Q: How does a nanobody grip a largely helical surface where greasy side chains lie among charged ones? The target is a stress-response A/B barrel domain-containing protein from unclassified Actinomycetes.

Target sequence: MTISHVVMWHLKGETPAEKAVSAERVRSVLLPLVERIPQIISMTLHDSVVHEARNADLILLSEFASVDDLLAYQVHPDHEAAAAVIRSVTTDRVVGDWITGA

Starting nanobody: QVQLVESGGGSVQAGGSLRLSCAASGKTDSILAMGWFRQAPGKEREGVAALLSRSGSTYYADSVKGRFTVSLDNAKNTVYLQMNSLKPEDTALYYCAARAEFFPFSDGSGFYEYWGQGTQVTVSA

Structure prediction before any mutation:
Amino acid sequence: MTISHVVMWHLKGETPAEKAVSAERVRSVLLPLVERIPQIISMTLHDSVVHEARNADLILLSEFASVDDLLAYQVHPDHEAAAAVIRSVTTDRVVGDWITGA
Amino acid sequence: QVQLVESGGGSVQAGGSLRLSCAASGKTDSILAMGWFRQAPGKEREGVAALLSRSGSTYYADSVKGRFTVSLDNAKNTVYLQMNSLKPEDTALYYCAARAEFFPFSDGSGFYEYWGQGTQVTVSA
């Protein structure tokens, strides 16, 4: 049993090229956290392939052993540094958290 | 709500030690996490240490691991940051921060809701 944590964002940018720059900024600050925060079981980022207003631009899929491990990730000093960068290049976000493998 | 007051800042020579305190008041029984942050002039605010109030688990930025220790006195609702082997690059305004209710946030959000006004730490060469 694990906790799945999903975040979806719209990225800042008026063009696909500008949105790609924003996506790379998010990737560059989030993916290294896997090496620094042992509570992260897995973390992947995905570009949306459907470009409609209802669809997010970038999707985070991640997995934690428990809600407490998800909290540990969220409070981590290195996470706050990443969050600041992410806020500067994103607009809307939606989050989901659920139990996997129960 | 929750109010946070830092103290214990000051000036010290490189290699010295300081202990910061952050006294929490108000609805403190709802606090899930407390953290220490710092901001040097002209730089972005950065996380230094965090503590989960329920488990007592602690987490540190790489730049301070082995030198700084965060701890909690539940009876006094006070979190401490013991800073040893201080370096000039530790010079900054240090802030205490808290999260009072559990609500998992995405990486794009500010996790901490409450902040103190900061206490200055100056480390001379």

A: It must cover the greasy parts while leaving the charges water or a partner. All structures and binding outcomes here are computed, not measured, and numbering runs sequentially along each chain.

Initially, the binder's Ala33, Ala50, Leu52, Tyr59, Phe111 and Tyr112 surround the target's helical Val75, some also reaching Leu71, Ala72, Gln74 or His76. Framework Phe37 rests against target Glu80.

Q: Could D107F with G108N, in CDR3, give the binder a tighter hold?

A: No, a far looser hold is predicted. Binder Asp107 had no stable contact, and Gly108 grazed target Arg87 and Arg93. The mutant cannot be placed reliably, and either mutation could be responsible.

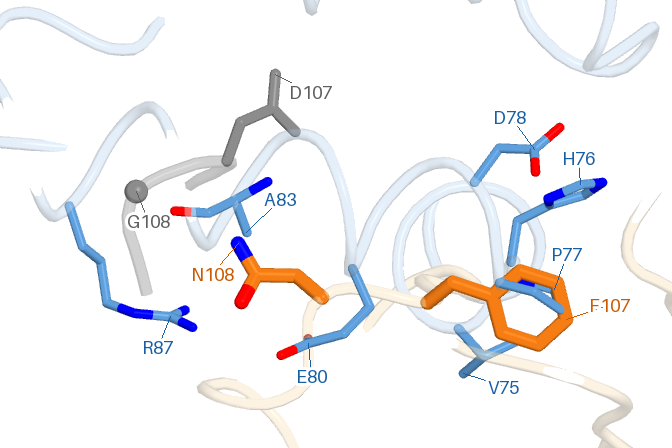
D107F and G108N laid onto the earlier pose near target Glu80, Ala83 and Arg87, with old side chains gray, new ones orange and target residues blue. Here and below, any dashes link polar atoms that lie close in one sampled model; some don't hold up in repeat predictions, and the text doesn't count them.

Q: Would G110N, in CDR3, make it bind any differently?

A: No, essentially no differently in the prediction. Gly110 skimmed target Arg87, whereas asparagine lies against it and hydrogen-bonds to it. Binder Arg45 also comes near that arginine, so repulsion may offset the gain.

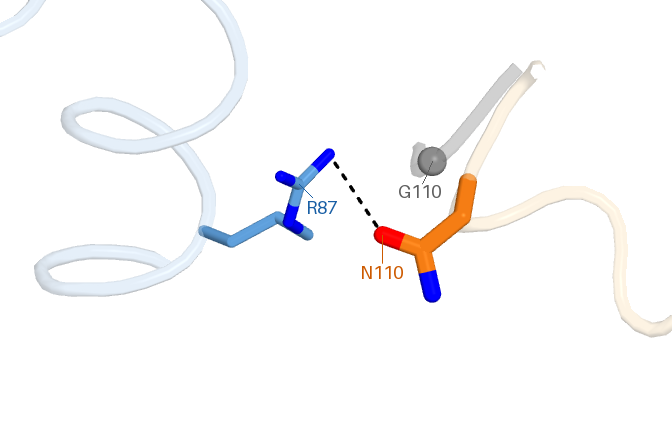
G110N beside target Arg87.

Q: Summarise the binding consequence of A50I, in CDR2.

A: Greatly reduced predicted binding. Ala50 sat against target Val75, and with isoleucine no dependable pose emerges. The space probably fits a methyl group but not a branched chain.

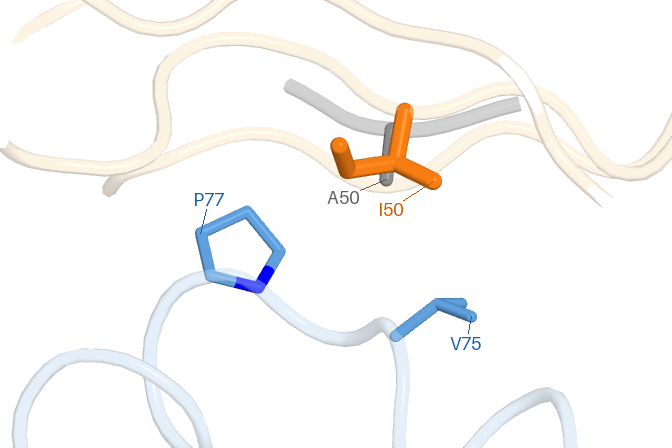
A50I beside target Val75 and Pro77.

Q: Is Y59W, also in CDR2, worth pursuing?

A: No, it is predicted to bind far worse. Tyr59 covered target Ala72, Val75 and His76. The tryptophan mutant has no trustworthy placement, suggesting that a double ring is too large here.

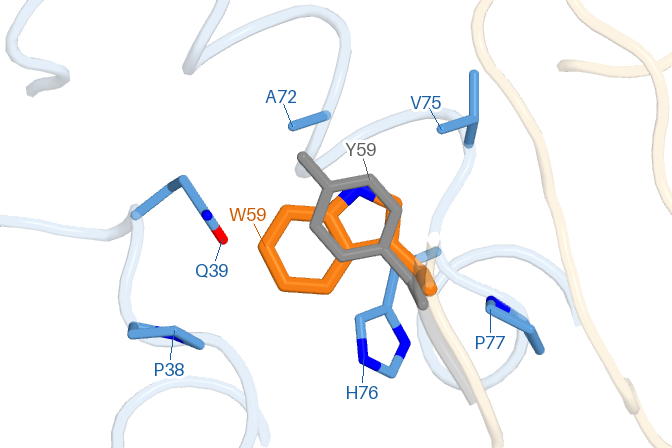
Y59W near target Ala72, Val75 and His76.

Q: Where does P104Q land relative to the best design so far?

A: On par in predicted binding, so the starting design stays. Neither proline nor glutamine at this CDR3 position keeps contact with the target.

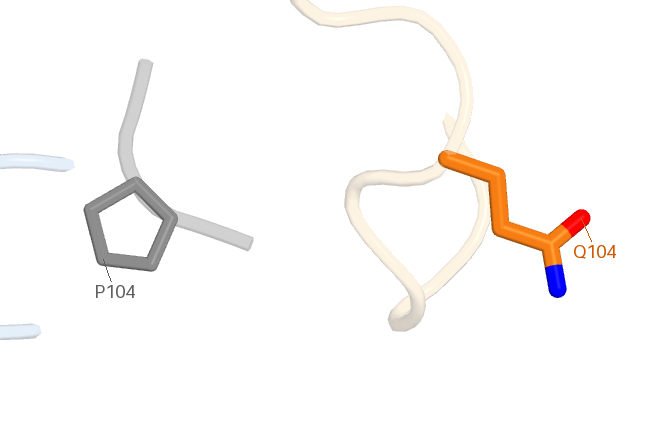
P104Q, with the old binder laid onto the new pose and no target residue close enough to draw.

Q: Could L52N, F111L and Y112N together tighten the hold?

A: No, the modelled hold is far looser, with no reliable pose. Binder Leu52 and Phe111 both touched target Leu71 and Val75, while Tyr112 lay against Val75 and hydrogen-bonded to its backbone. Removing so much nonpolar cover at once plausibly undoes the site, though no single mutation can be blamed.

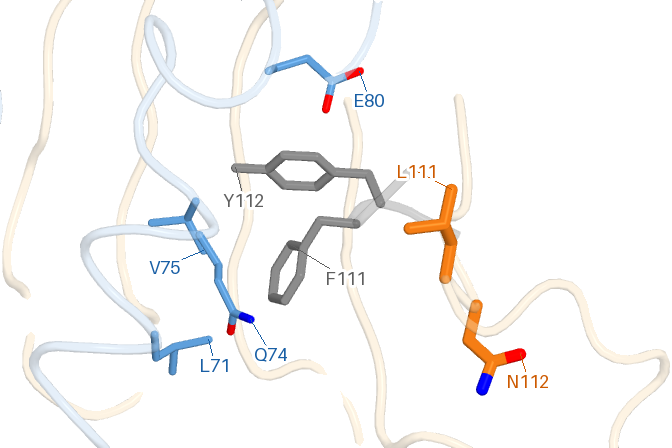
F111L and Y112N laid onto the earlier pose near target Leu71, Gln74, Val75 and Glu80.

Q: Would Y112T alone change binding?

A: No, essentially no change is predicted. Threonine loses the tyrosine's contacts with target Val75, and the pose shifts, costing other contacts with Val75 and Gln74. Perhaps in compensation, binder Tyr59 hydrogen-bonds to target Gln39, and binder Asp62 forms a salt bridge with target Arg36.

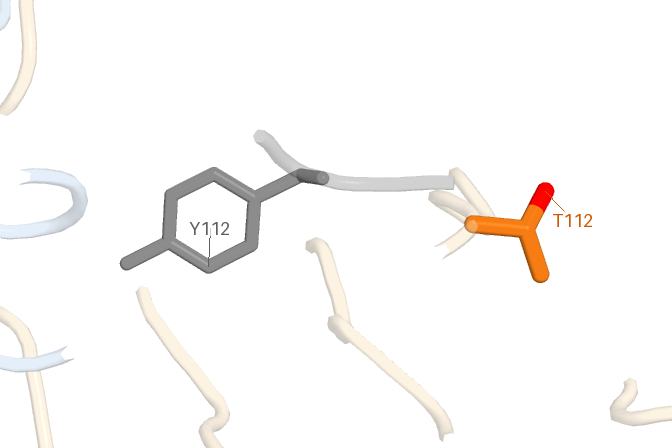
Y112T, with the old binder laid onto the new pose and no target residue close enough to draw.

Q: What does Y59F mean for binding?

A: Unaltered predicted binding. Phenylalanine keeps the contacts with target Ala72, Val75 and His76, so in this pose the ring seems to matter more than the hydroxyl.

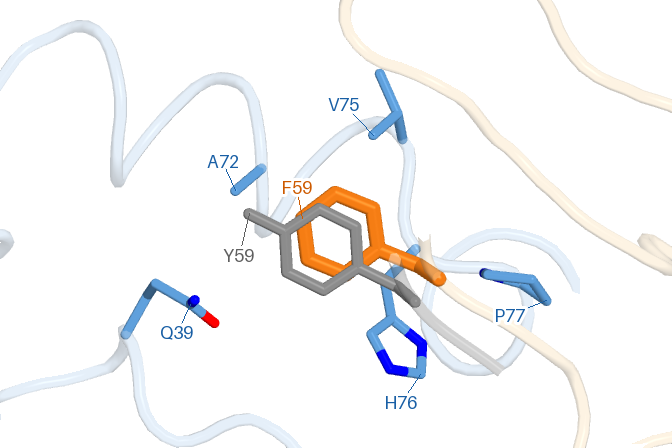
Y59F beside target Ala72, Val75 and His76.

Q: Is F111G, in CDR3, worth pursuing?

A: Yes, it is predicted to bind better and becomes the best design so far. Phe111 lay against target Leu71, Gln74 and Val75, while glycine instead makes a backbone hydrogen bond to target Glu80. Binder Arg99 now touches the residues the ring covered and hydrogen-bonds to Gln74, although binder Leu52 and Tyr59 lose Val75. Removing the ring apparently makes room for arginine, whose long stem and polar tip suit this mixed surface.

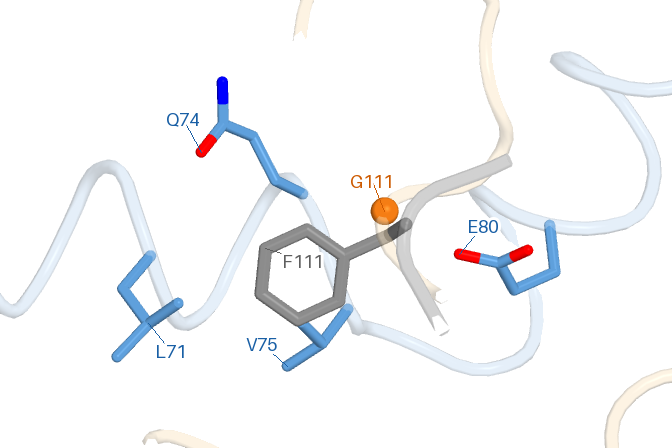
F111G near target Leu71, Gln74, Val75 and Glu80.

Q: Where does adding F105Y, S109N and G110S, all in CDR3, land?

A: On par with the best design so far, by prediction. Binder position 105 has no stable contact either way. Ser109 and Gly110 only brushed the target. Now Asn109 hydrogen-bonds to target Trp9 and lies against Ala83, Ile86 and Arg87, while Ser110 hydrogen-bonds to target Glu80. The contacts don't explain why no gain follows.

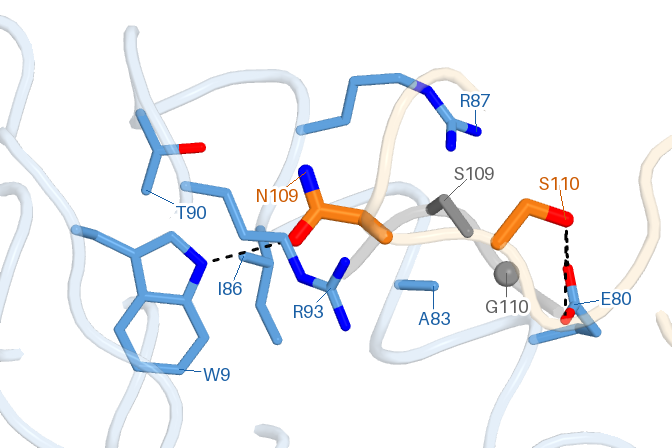
S109N and G110S near target Trp9, Glu80, Ala83, Ile86 and Arg87.

Q: Could R99F, S106Y and G111F, in CDR3, give a tighter hold?

A: No, a far looser one is predicted, and the placement is uncertain. Binder Ser106 had no lasting contact, but the other mutations remove Arg99's hydrogen bond to target Gln74 and restore the ring at 111. The two phenylalanines may compete for the same space.

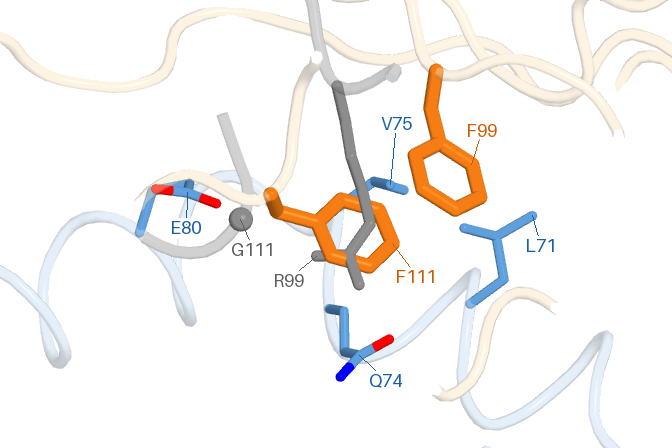
G111F and R99F near target Leu71, Gln74 and Val75.

Q: Would Y59H, R99N and Y112K make it bind differently?

A: Yes, far more weakly in the model, with no credible pose. The original side chains covered target Leu71, Ala72, Val75 and His76 and hydrogen-bonded to Gln74 and the Val75 backbone. The replacements offer less nonpolar surface, a likely cost that cannot be divided among them.

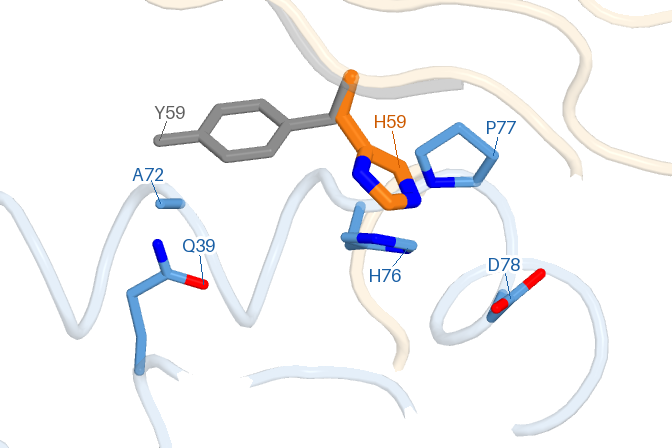
Y59H laid onto the earlier pose near target Gln39, Ala72 and His76.

Q: Summarise the effect of just S109N and G110S.

A: Predicted binding is unaltered. In place of glancing contacts, binder Asn109 hydrogen-bonds to target Trp9 and Arg93 and touches Ala83 and Ile86, while Ser110 bonds to target Glu80. Such bonds may only repay the cost of displacing water.

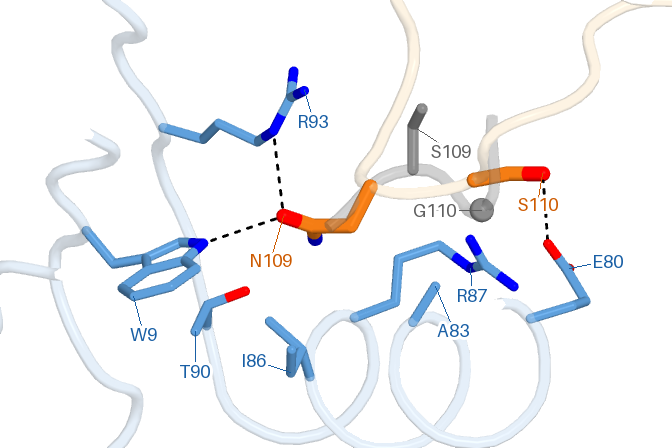
S109N and G110S near target Trp9, Glu80, Ile86 and Arg93.

Q: Is G110S worth pursuing alone?

A: Not for binding, which is predicted to be unchanged. Serine's hydrogen bond to target Glu80 replaces glycine's faint contacts, but binder Gly111 already offers that carboxylate a partner.

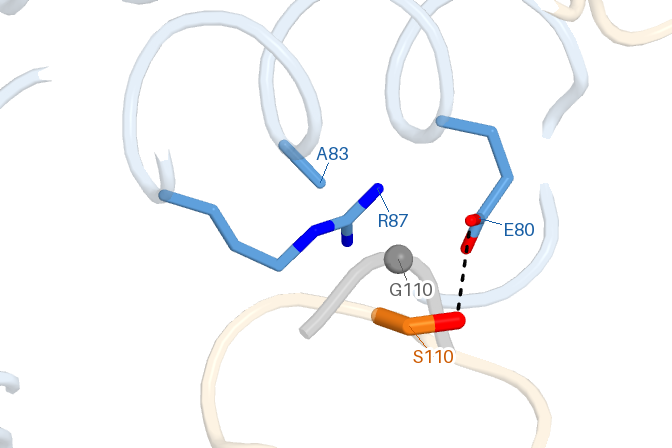
G110S near target Glu80, Ala83 and Arg87.

Q: Where does L32F, in CDR1, land when combined with S109G?

A: Below the best design so far in predicted binding. Binder Leu32 sat against target Leu71, which phenylalanine only grazes, and binder Arg99 loses target Val75. Gly109 skims the target as serine did. The ring may fit poorly or the glycine may loosen CDR3.

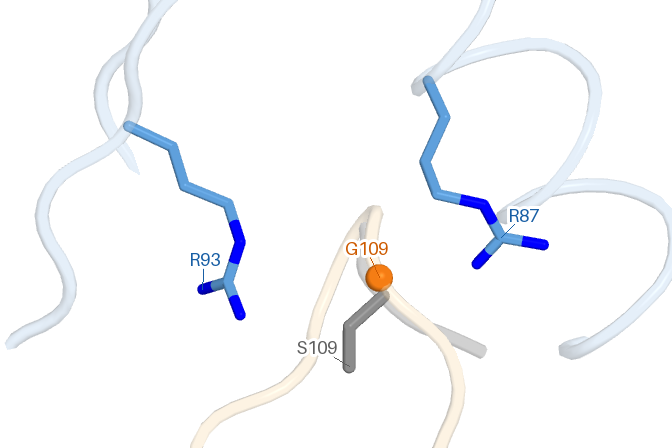
S109G near target Arg87 and Arg93.

Q: Could S109N and G110S with E113N, also in CDR3, tighten the hold?

A: Yes, a tighter hold is predicted, and all three carry forward. Binder Asn109 again reaches target Trp9, Ala83 and Ile86, and Ser110 bonds to Glu80. Binder Arg54 gains a salt bridge to target Asp68, while Arg99 loses Val75. Since the pair alone was neutral, E113N makes the difference in this setting, despite having no stable contact before or after. Shedding a negative charge may help near an acidic surface.

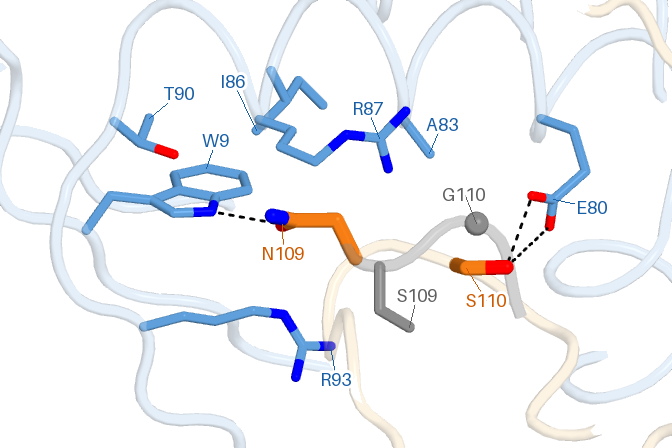
S109N and G110S near target Trp9, Glu80, Ala83 and Ile86.

Q: Would L32V make that design bind any differently?

A: No, essentially no differently by prediction. Valine keeps leucine's contact with target Leu71, and binder Arg99 regains target Val75. Either aliphatic side chain seems adequate.

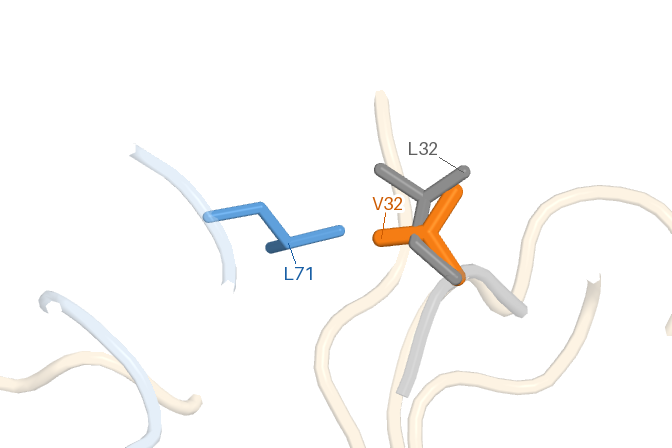
L32V beside target Leu71.

Q: What is the consequence of S53T, in CDR2, with F103G, in CDR3?

A: Enhanced predicted binding, making this the best design so far. Neither position has stable target contact before or after, so the contacts don't explain it. Loop shape might, but neither mutation can be credited alone.

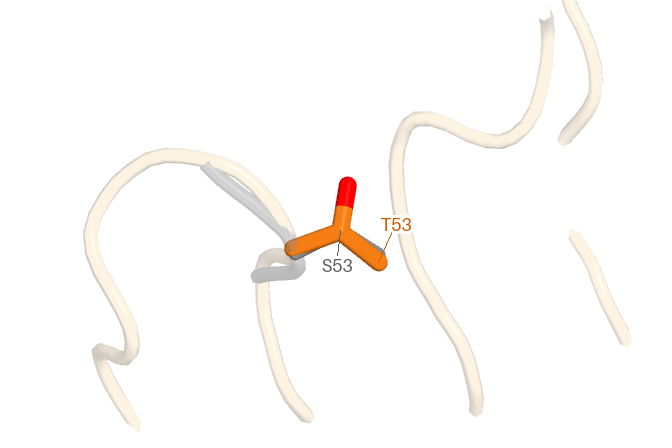
S53T, with no target residue close enough to draw.

Q: Is the combination of Y59H, R99K and D107N worth pursuing?

A: No, it is expected to bind far worse. Binder His59 still touches target Ala72 and His76 but lacks the hydrogen bond Tyr59 now makes to Gln39. Lys99 touches target Leu71 and Val75 without arginine's bond to Gln74. Asn107 only grazes target Arg87, where Asp107 rested with a complementary charge. These lost polar partnerships may add up.

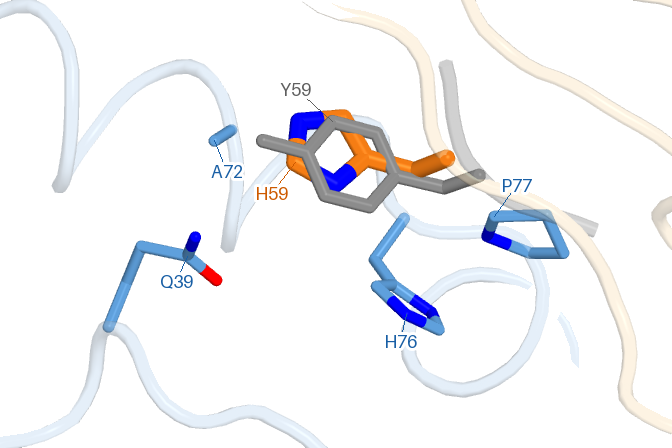
Y59H near target Gln39, Ala72 and His76.

Q: Which design is best overall?

A: The one carrying S53T, F103G, S109N, G110S, F111G and E113N. Its predicted binding is far better than the start's, and its modelled interface is confident.

Final sequence: QVQLVESGGGSVQAGGSLRLSCAASGKTDSILAMGWFRQAPGKEREGVAALLTRSGSTYYADSVKGRFTVSLDNAKNTVYLQMNSLKPEDTALYYCAARAEFGPFSDGNSGYNYWGQGTQVTVSA

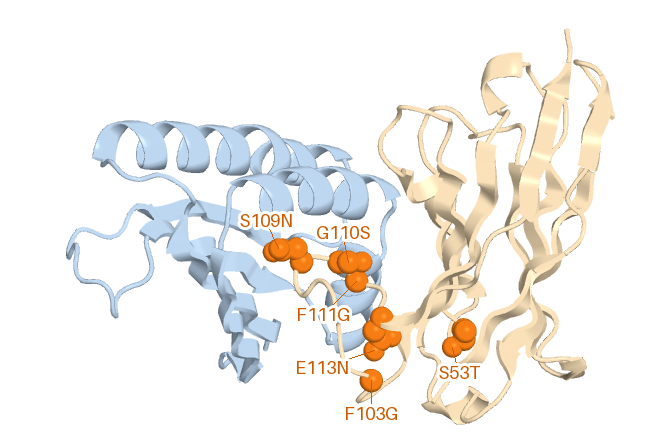
The final complex, with the target pale blue, the binder pale orange and side chains that differ from the start as orange spheres.

Q: What does this target want from a binder?

A: The predictions favor closely fitted nonpolar cover over target Leu71, Ala72 and Val75. On the binder, that means leucine or valine at 32, small alanines at 33 and 50, leucine at 52 and a six-membered aromatic ring at 59. Tyr112 contributes too, though threonine was tolerated in the starting design. Glycine at 111 is favored, apparently letting Arg99 reach target Leu71 and Gln74.

Around that core, the favored design pairs binder Tyr59 with target Gln39, Asp62 with Arg36, Asp107 with Arg87, the Gly108 backbone with Arg93, Asn109 with Trp9, and Ser110 and the Gly111 backbone with Glu80. Extra hydrogen bonds alone do not ensure a predicted gain, and positions without direct contact can matter. The predictions argue against added bulk at 50 or 59, phenylalanines at both 99 and 111, and swapping several core side chains for polar ones at once.